# Mutating a minibinder against a tail protein

The target was a tail protein, or possibly one domain of it: MRDDKAREVIGEALVAGLKAAGITIDIAQEGYPYKGAANKPYLEVSFSVESTSSQSLGDAGNRSFVRDGVFHVNVYTPFTAGSSAMTAHIYALAVRDIFEGKHFDKDLWFWECKASPAGSNGNYNVAYANCAFRFQEIK

The starting minibinder was: HLTAEERARAEAERRAREIAARLGATYEIVGSRVDPLPDGRSRASYYVLFEKDTIIYMRISVEFDPDDN

A model of the two together, with the target as the first chain:
């Protein structure tokens, strides 16, 4: 799969996993301003694809390119909406659990998934989850 | 006849409709950009707002050859 497809697969898995966990929350994307209601919990998702870690030998169309990346989810819970720092951490743990030890087909793997509280930022408690992922492109 | 970039947008809209159907949501493309890639291809990125009970932003990207018109 390509880098852009890997991001879509991860994004959809995040939405599906949060729904399965009974979590209803707005999801922002890094690089586009979040315009949701004030005093609501929300997530912010970002991705980086850092390198190609290996390439198999072969002709065009039969070469395997293994690529590594990290996705990061910030969780923001407002001080004033009955949310707490514990709520932010619980949501970050739920995100970690969606991906930890998973592979979604033969071409996408996750590892080193973690979740942690991260203090506060403005009027929000902050936590995060992040996971390393690896995907394969044949071309 | 569509350009390579116009075909890329059509593909992104197709993927957005499929995602919206799976979510039971409406969708709207709220922003876009095109970036060059090192191999001479281009990446069109579309910021898509999905809405049902909550708002969900996703980025849908399509790589294309800008010379394949």
């Amino acid at each position: 799969m390509r880098d852009d497809k890997a991001r879509e697969v991860i994004g959809e898995a995040l939405v599906a996993g949060l729904k399965a966990a009974g979590i209803t929350i707005d999801i922002a994307q890094e690089g586009y301003p979040y315009k949701g209601a004030a005093n609501k919990p929300y997530l912010e998702v970002s991705f980086s694809v850092e390198s190609t870690s290996s390439q198999s030998l072969g002709d065009a169309g039969n070469r395997s390119f293994v690529r590594d990346g990290v996705f990061h989810v910030n969780v923001y819970t407002p001080f004033t909406a009955g949310s707490s720092a514990m709520t932010a951490h619980i949501y970050a743990l739920a995100v970690r659990d969606i991906f930890e030890g998973k592979h979604f087909d033969k071409d996408l793997w996750f590892w080193e998934c973690k979740a942690s509280p991260a203090g506060s930022n403005g009027n929000y408690n902050v936590a995060y989850a992040n996971c390393a992922f690896r995907f394969q492109e044949i071309k | 006849h569509l350009t390579a970039e116009e075909r890329a947008r059509a593909e992104a809209e197709r993927r957005a409709r499929e995602i919206a159907a799976r979510l039971g949501a409406t969708y709207e493309i709220v922003g876009s950009r095109v970036d060059p890639l090192p191999d001479g291809r281009s990446r069109a990125s579309y910021y898509v707002l999905f809405e049902k009970d909550t708002i969900i932003y996703m980025r849908i990207s399509v790589e294309f050859d800008p010379d394949d018109n």

No affinity was measured here; the structures and binding outcomes are all computed predictions.

## 1. V30I and I55P

The V30I and I55P mutant was predicted to bind more weakly than the starting design, and could not be placed reliably on the target. Binder V30 had hydrogen-bonded through its backbone to target Y32, and I55, in the binder's third strand, to target D26 and I27. Proline lacks an amide hydrogen and may have disrupted that strand pairing, though its effect was not isolated.

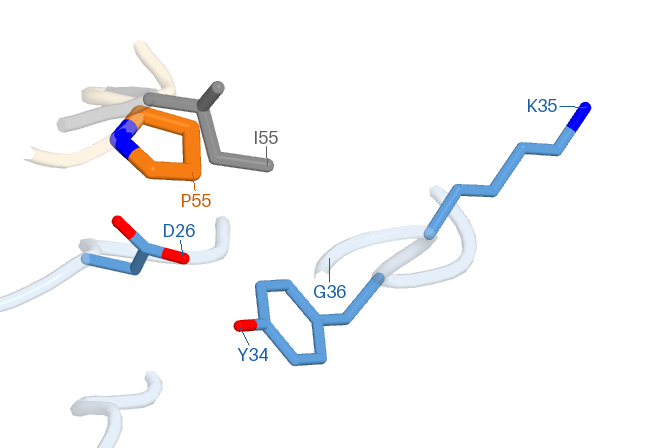
I55P is laid onto the earlier design's pose, with the old side chain gray, the new one orange and target D26, Y34, K35 and G36 blue. In every panel, a dashed line is a polar contact in that particular model; the text follows the consensus of the predictions, so the two can differ.

## 2. Y47F and I60L

With Y47F and I60L, the binder was predicted to bind more weakly than the starting design. Binder Y47, in the second strand, had rested against target Q29, G31 and Y32, while binder I60 touched target E8. Both mutations were conservative, and no trustworthy model of the complex emerged to explain the loss.

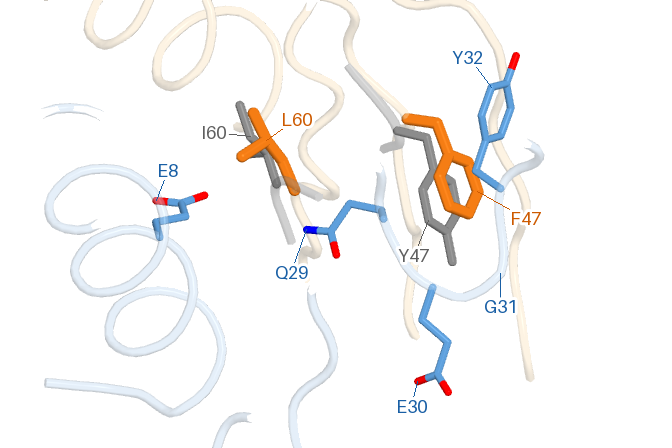
Y47F and I60L are shown with target E8, Q29, G31 and Y32.

## 3. M58D and V62I

M58D with V62I gave a mutant predicted to bind more weakly, with no well-defined binding mode. In the binder's third strand, M58 had lain against G11 of the target helix, whereas V62 only grazed target D4. Burying a carboxylate near that acidic helix would plausibly be costly, although V62I may have contributed.

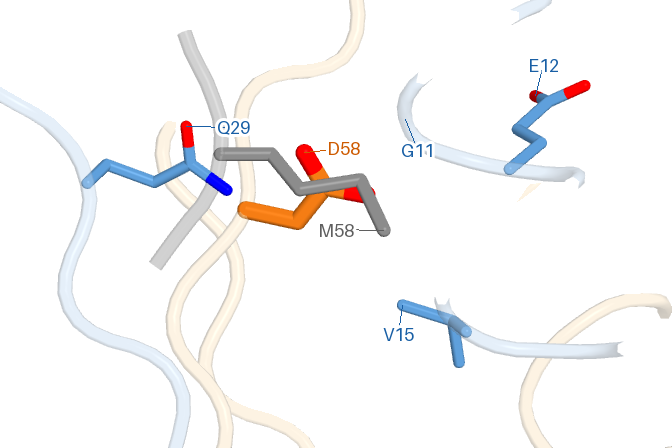
M58D appears beside target G11, E12, V15 and Q29.

## 4. R59Q

The single mutant R59Q was predicted to bind more weakly. Binder R59 had packed against target Q29 while sitting close to the like charge of target R7. Removing that repulsion might have been expected to help, so arginine's long side chain perhaps supplied useful packing. The mutant's placement was too uncertain to confirm this.

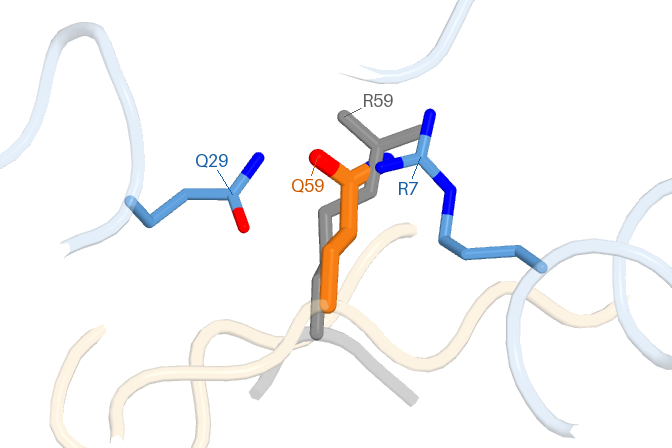
R59Q is drawn with target R7 and Q29.

## 5. Y47E and R59K

Carrying Y47E and R59K, the design was predicted to bind more weakly, and no dependable complex was obtained. Lysine retained the positive charge that had sat near target R7, while glutamate replaced the ring covering target Q29, G31 and Y32. Loss of the ring seemed the likelier cause, but the two were not separated.

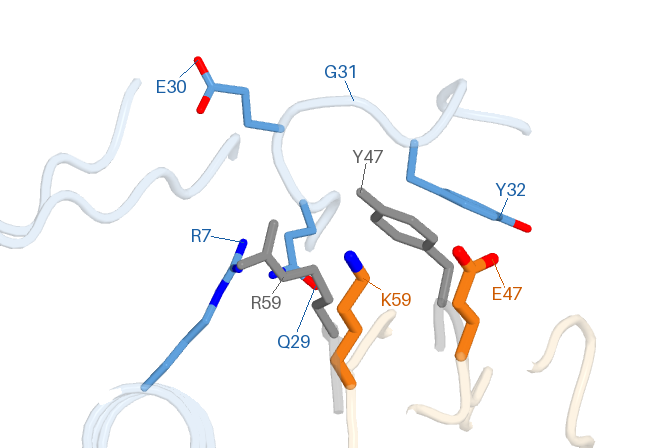
R59K and Y47E are shown near target R7, Q29, G31 and Y32.

## 6. I55W

I55W alone produced a mutant predicted to bind more weakly. Binder I55 had fitted against target D26 and Y34, and its β-branched shape is well suited to a strand. Tryptophan may have been too bulky where the two backbones paired, though the mutant could not be positioned well enough to tell.

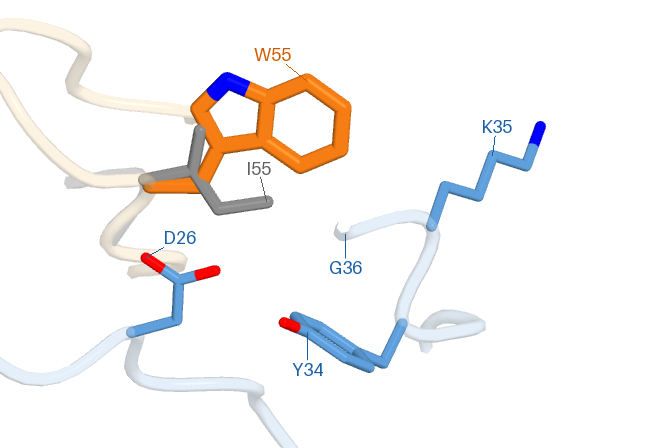
I55W is laid onto the earlier design's pose beside target D26, Y34, K35 and G36.

## 7. Y47Q and S61K

The mutant combining Y47Q and S61K was predicted to bind more weakly, and its docking remained unresolved. Binder S61 had touched target D4, so a lysine there could in principle have formed a salt bridge. Any such benefit may have been outweighed by removing the aromatic ring from target Q29, G31 and Y32.

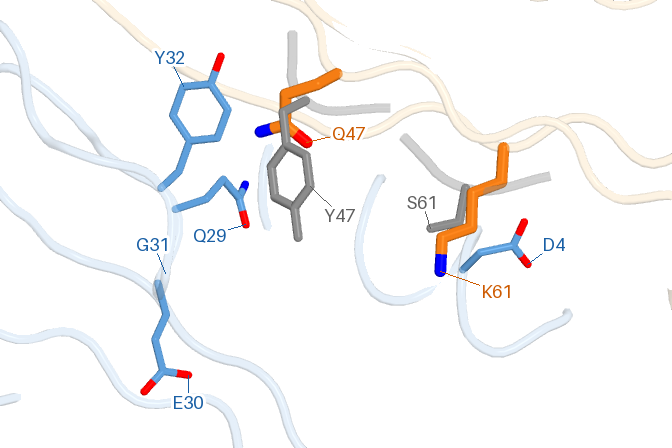
Y47Q and S61K appear with target D4, Q29, G31 and Y32.

## 8. I55V and R59M

With I55V and R59M, the binder was predicted to bind about as tightly as the starting design, which remained the running best. Valine kept the backbone hydrogen bonds to target D26 and I27 but no longer reached target Y34. Methionine left target Q29 and packed against target R7 without repelling it. Elsewhere, binder Y57 gained target Q29 and binder I60 lost target E8, so small gains and losses may have cancelled.

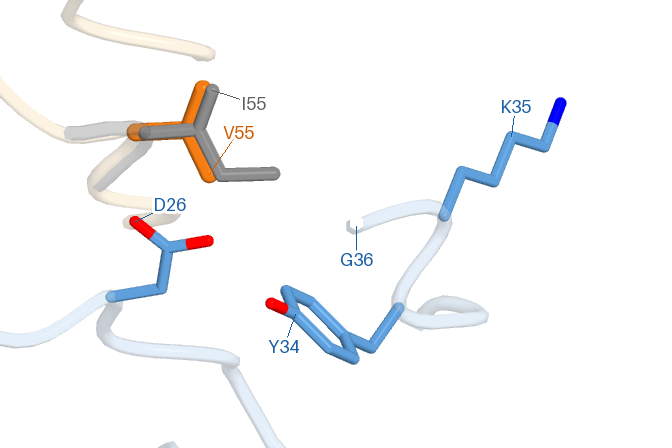
I55V is shown beside target D26, Y34, K35 and G36.

## 9. Y47G and I56L

Y47G and I56L yielded a mutant predicted to bind more weakly, without a credible bound arrangement. Glycine removed the side chain that had covered target Q29, G31 and Y32, and it also tends to destabilize strands. Leucine reshaped a side chain that had nestled against target V15 and I27. Either could have mattered.

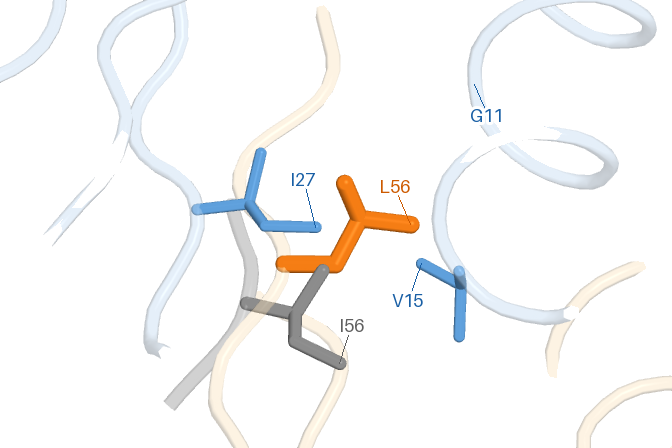
I56L is drawn with target G11, V15 and I27.

## 10. Y47F and Y57I

The Y47F and Y57I mutant was predicted to bind more tightly and became the running best. Binder F47 still covered target Q29, G31 and Y32, so that packing needed no hydroxyl. Binder I57 kept the backbone bond to target I27 and the contacts with target A28 and Y32, exchanging Y34 for Q29. Meanwhile, binder V30 lost its hydrogen bond to target Y32, and binder I55 its packing on target D26 and Y34. Isoleucine's preference for strands may have helped, although neither mutation was tested alone.

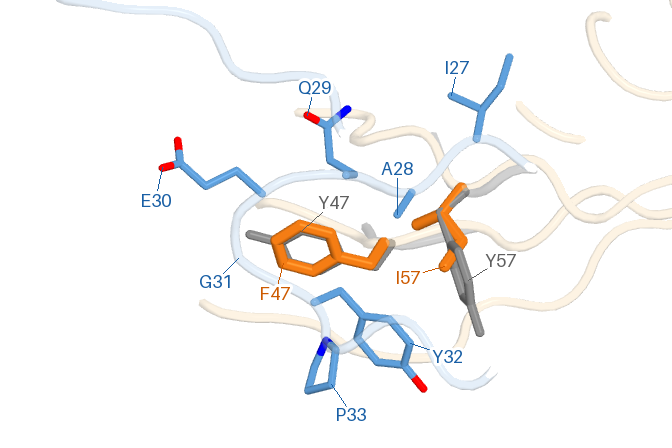
Y57I and Y47F are shown against target I27, A28, Q29, G31 and Y32.

## 11. I56F

Adding I56F gave a design predicted to bind more tightly, and it took over as the running best. Like isoleucine, phenylalanine touched target V15 and I27, but it also reached target G11. Glycine leaves a hollow on a helix surface, which the ring probably filled. Next door, binder I55 regained its packing against target D26 and Y34.

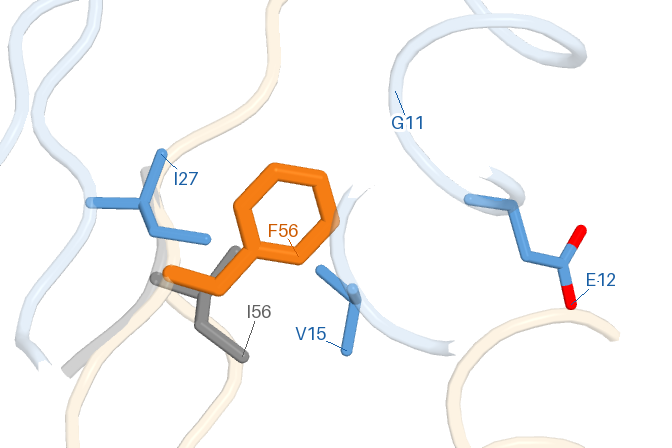
I56F appears with target G11, E12, V15 and I27.

## 12. K52M and T54I

With K52M and T54I, both in a binder loop, the mutant was predicted to bind more tightly, and the pair was carried forward. Residue 52 made no lasting target contact before or after. Binder I54 stayed against target T24 and I25 but gave up threonine's contact with target D26 and its hydrogen bond to the I25 backbone. Binder I55 also lost target Y34. A more hydrophobic side chain may have suited position 54, but the contacts did not explain the gain.

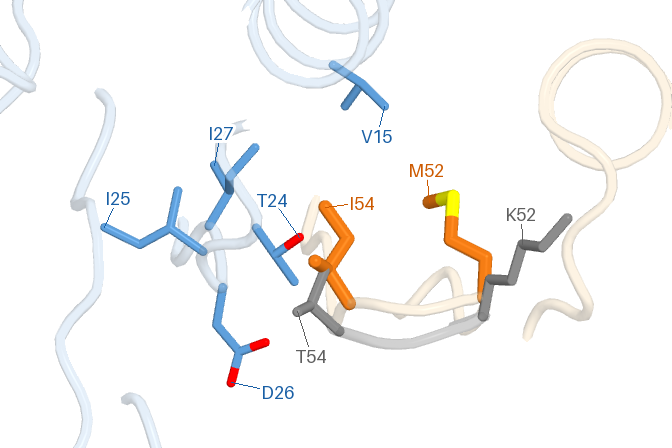
T54I and K52M are drawn with target V15, T24, I25, D26 and I27.

## 13. M58I

The M58I mutant was predicted to bind far more weakly than the running best. Isoleucine still met target E8 and G11 and added E12, and other contacts appeared elsewhere. However, binder F56 lost target G11, binder I57 lost target A28, and binder R15 lost its salt bridge to target D4. A branch so close to the backbone may have shifted the binder on the target helix, where flexible methionine had fitted snugly.

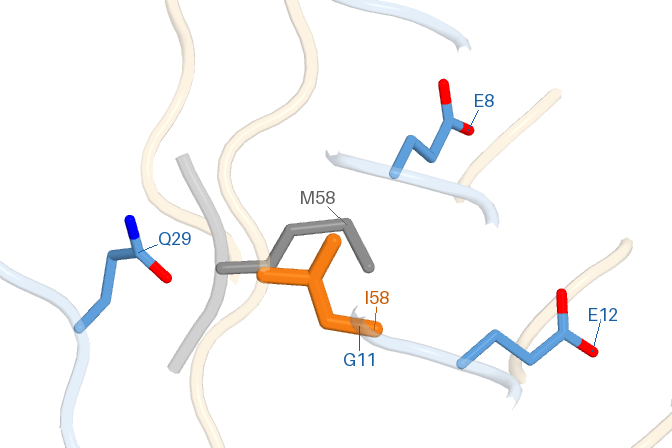
M58I is shown with target E8, G11, E12 and Q29.

## 14. F47L

With F47L alone, the binder was predicted to bind more weakly. Leucine held on to target Q29 and Y32 but missed G31, and binder R59 came away from target Q29. New packing between binder E63 and target R2 evidently did not compensate. A flat ring probably lay over the glycine in this target loop better than a branched aliphatic group could.

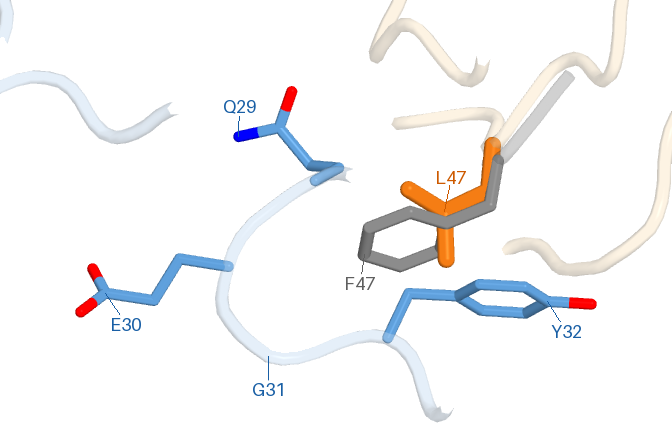
F47L appears beside target Q29, E30, G31 and Y32.

## 15. F47M and I55Y

F47M together with I55Y gave a mutant predicted to bind far more weakly. Tyrosine preserved the backbone bonds and extended to target Y34 and K35, but methionine, like leucine, failed to cover target G31. Binder I57 and R59 also lost target A28 and Q29, respectively. Removing the ring at 47 and enlarging 55 had each been unfavorable before, and those costs may have added up.

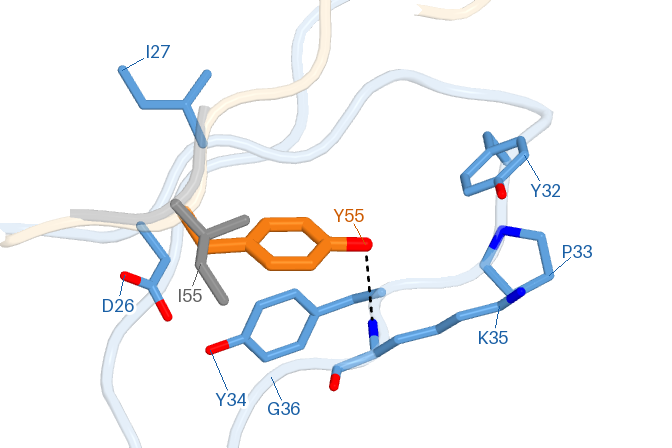
I55Y is drawn with target D26, I27, Y34 and K35.

## 16. I55N and F56W

The I55N and F56W mutant was predicted to bind more weakly. Asparagine maintained the backbone bonds but stopped packing against target D26. Tryptophan kept phenylalanine's contacts and added target E12, yet binder L23, I57 and M58 lost target V15, A28 and G11, respectively. The larger ring may have crowded its neighbors, though asparagine's poor strand propensity offered another explanation.

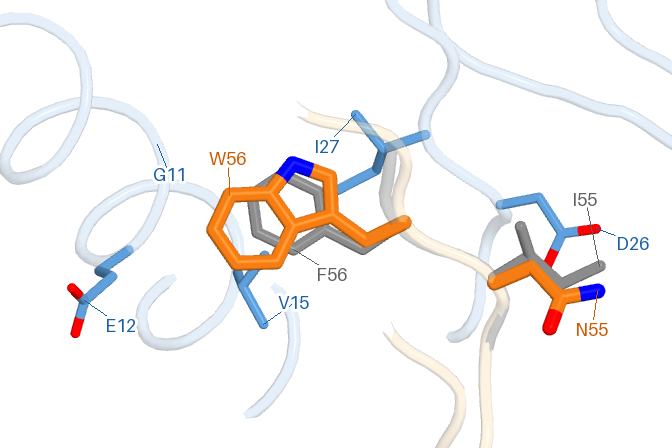
F56W and I55N are shown with target G11, E12, V15, D26 and I27.

## 17. F56L and I57E

Bearing F56L and I57E, the design was predicted to bind far more weakly. Leucine fell short of target G11. Glutamate formed hydrogen bonds to the backbone of target Q29 and K35 but left Y32, while binder F47 lost target Q29 and G31 and binder R59 lost target Q29. The new polar bonds apparently could not replace so much packing.

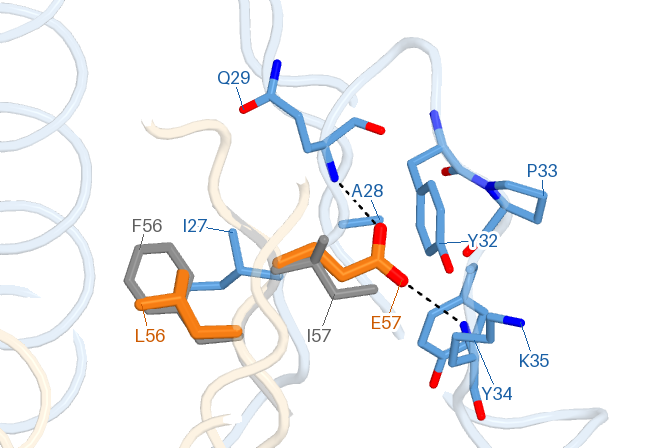
I57E and F56L appear with target I27, A28, Q29, Y32 and K35.

## 18. V30I and F47N

V30I with F47N produced a mutant predicted to bind more weakly. Binder I30 touched target Y32 as valine had, but N47 only brushed that tyrosine and lost target Q29 and G31. Binder R59 also lost target Q29. The contacts pointed to the missing ring, although V30I could not be ruled out.

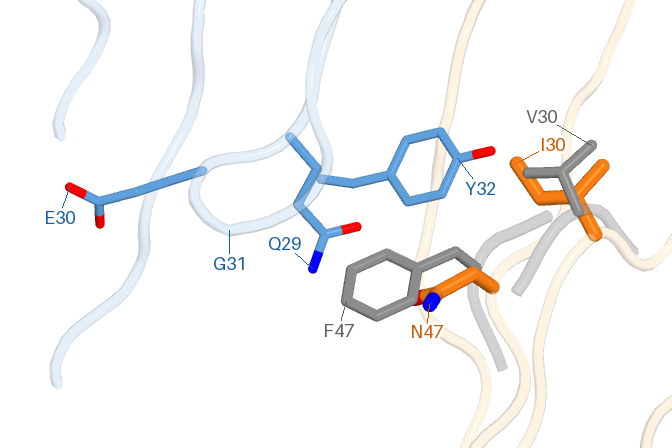
F47N and V30I are drawn beside target Q29, E30, G31 and Y32.

## The final design and what the target wants

The best design overall was mutant 12, which carried Y47F, K52M, T54I, I56F and Y57I and was predicted to bind far more tightly than the starting design.

Its sequence was: HLTAEERARAEAERRAREIAARLGATYEIVGSRVDPLPDGRSRASYFVLFEMDIIFIMRISVEFDPDDN

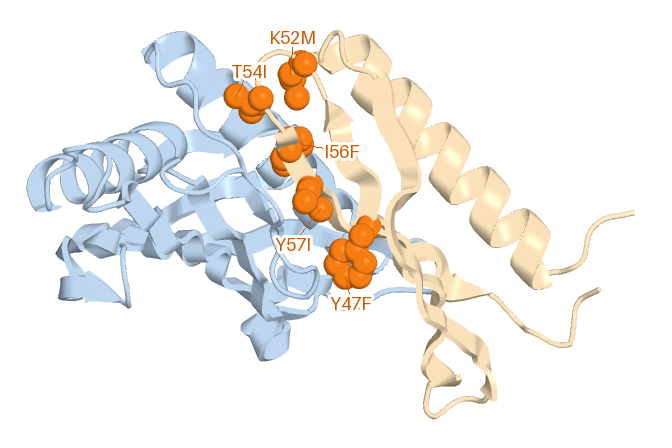
The whole final complex is shown with the target pale blue, the binder pale orange and the side chains that differ from the start as orange spheres.

The predictions favored a binder whose third strand paired with the target backbone at I27, through binder positions 55 and 57, with closely fitted hydrophobic side chains around it. Isoleucine suited both positions, and valine appeared tolerable at 55. Phenylalanine was preferred at binder 47, over target Q29, G31 and Y32, and at binder 56, against target G11, V15 and I27. In both places, a flat ring covered a target glycine.

Binder position 58 did best with unbranched methionine against target E8 and G11, while binder M52 and I54 were supported only as a pair. Salt bridges from binder R15 to target D4 and E8, binder R22 to target E12, and binder E63 to target R2 completed the modelled interface, though those binder residues were never mutated.

The predictions argued against tryptophan at binder position 55, isoleucine at 58, glutamine at 59 and loss of the ring at 47. Double mutants also cast doubt on proline, tyrosine or asparagine at 55, leucine or tryptophan at 56, and acidic residues at 57 or 58. Reaching additional target residues was not favored when it came at the expense of the close fit over the target's G11 and G31.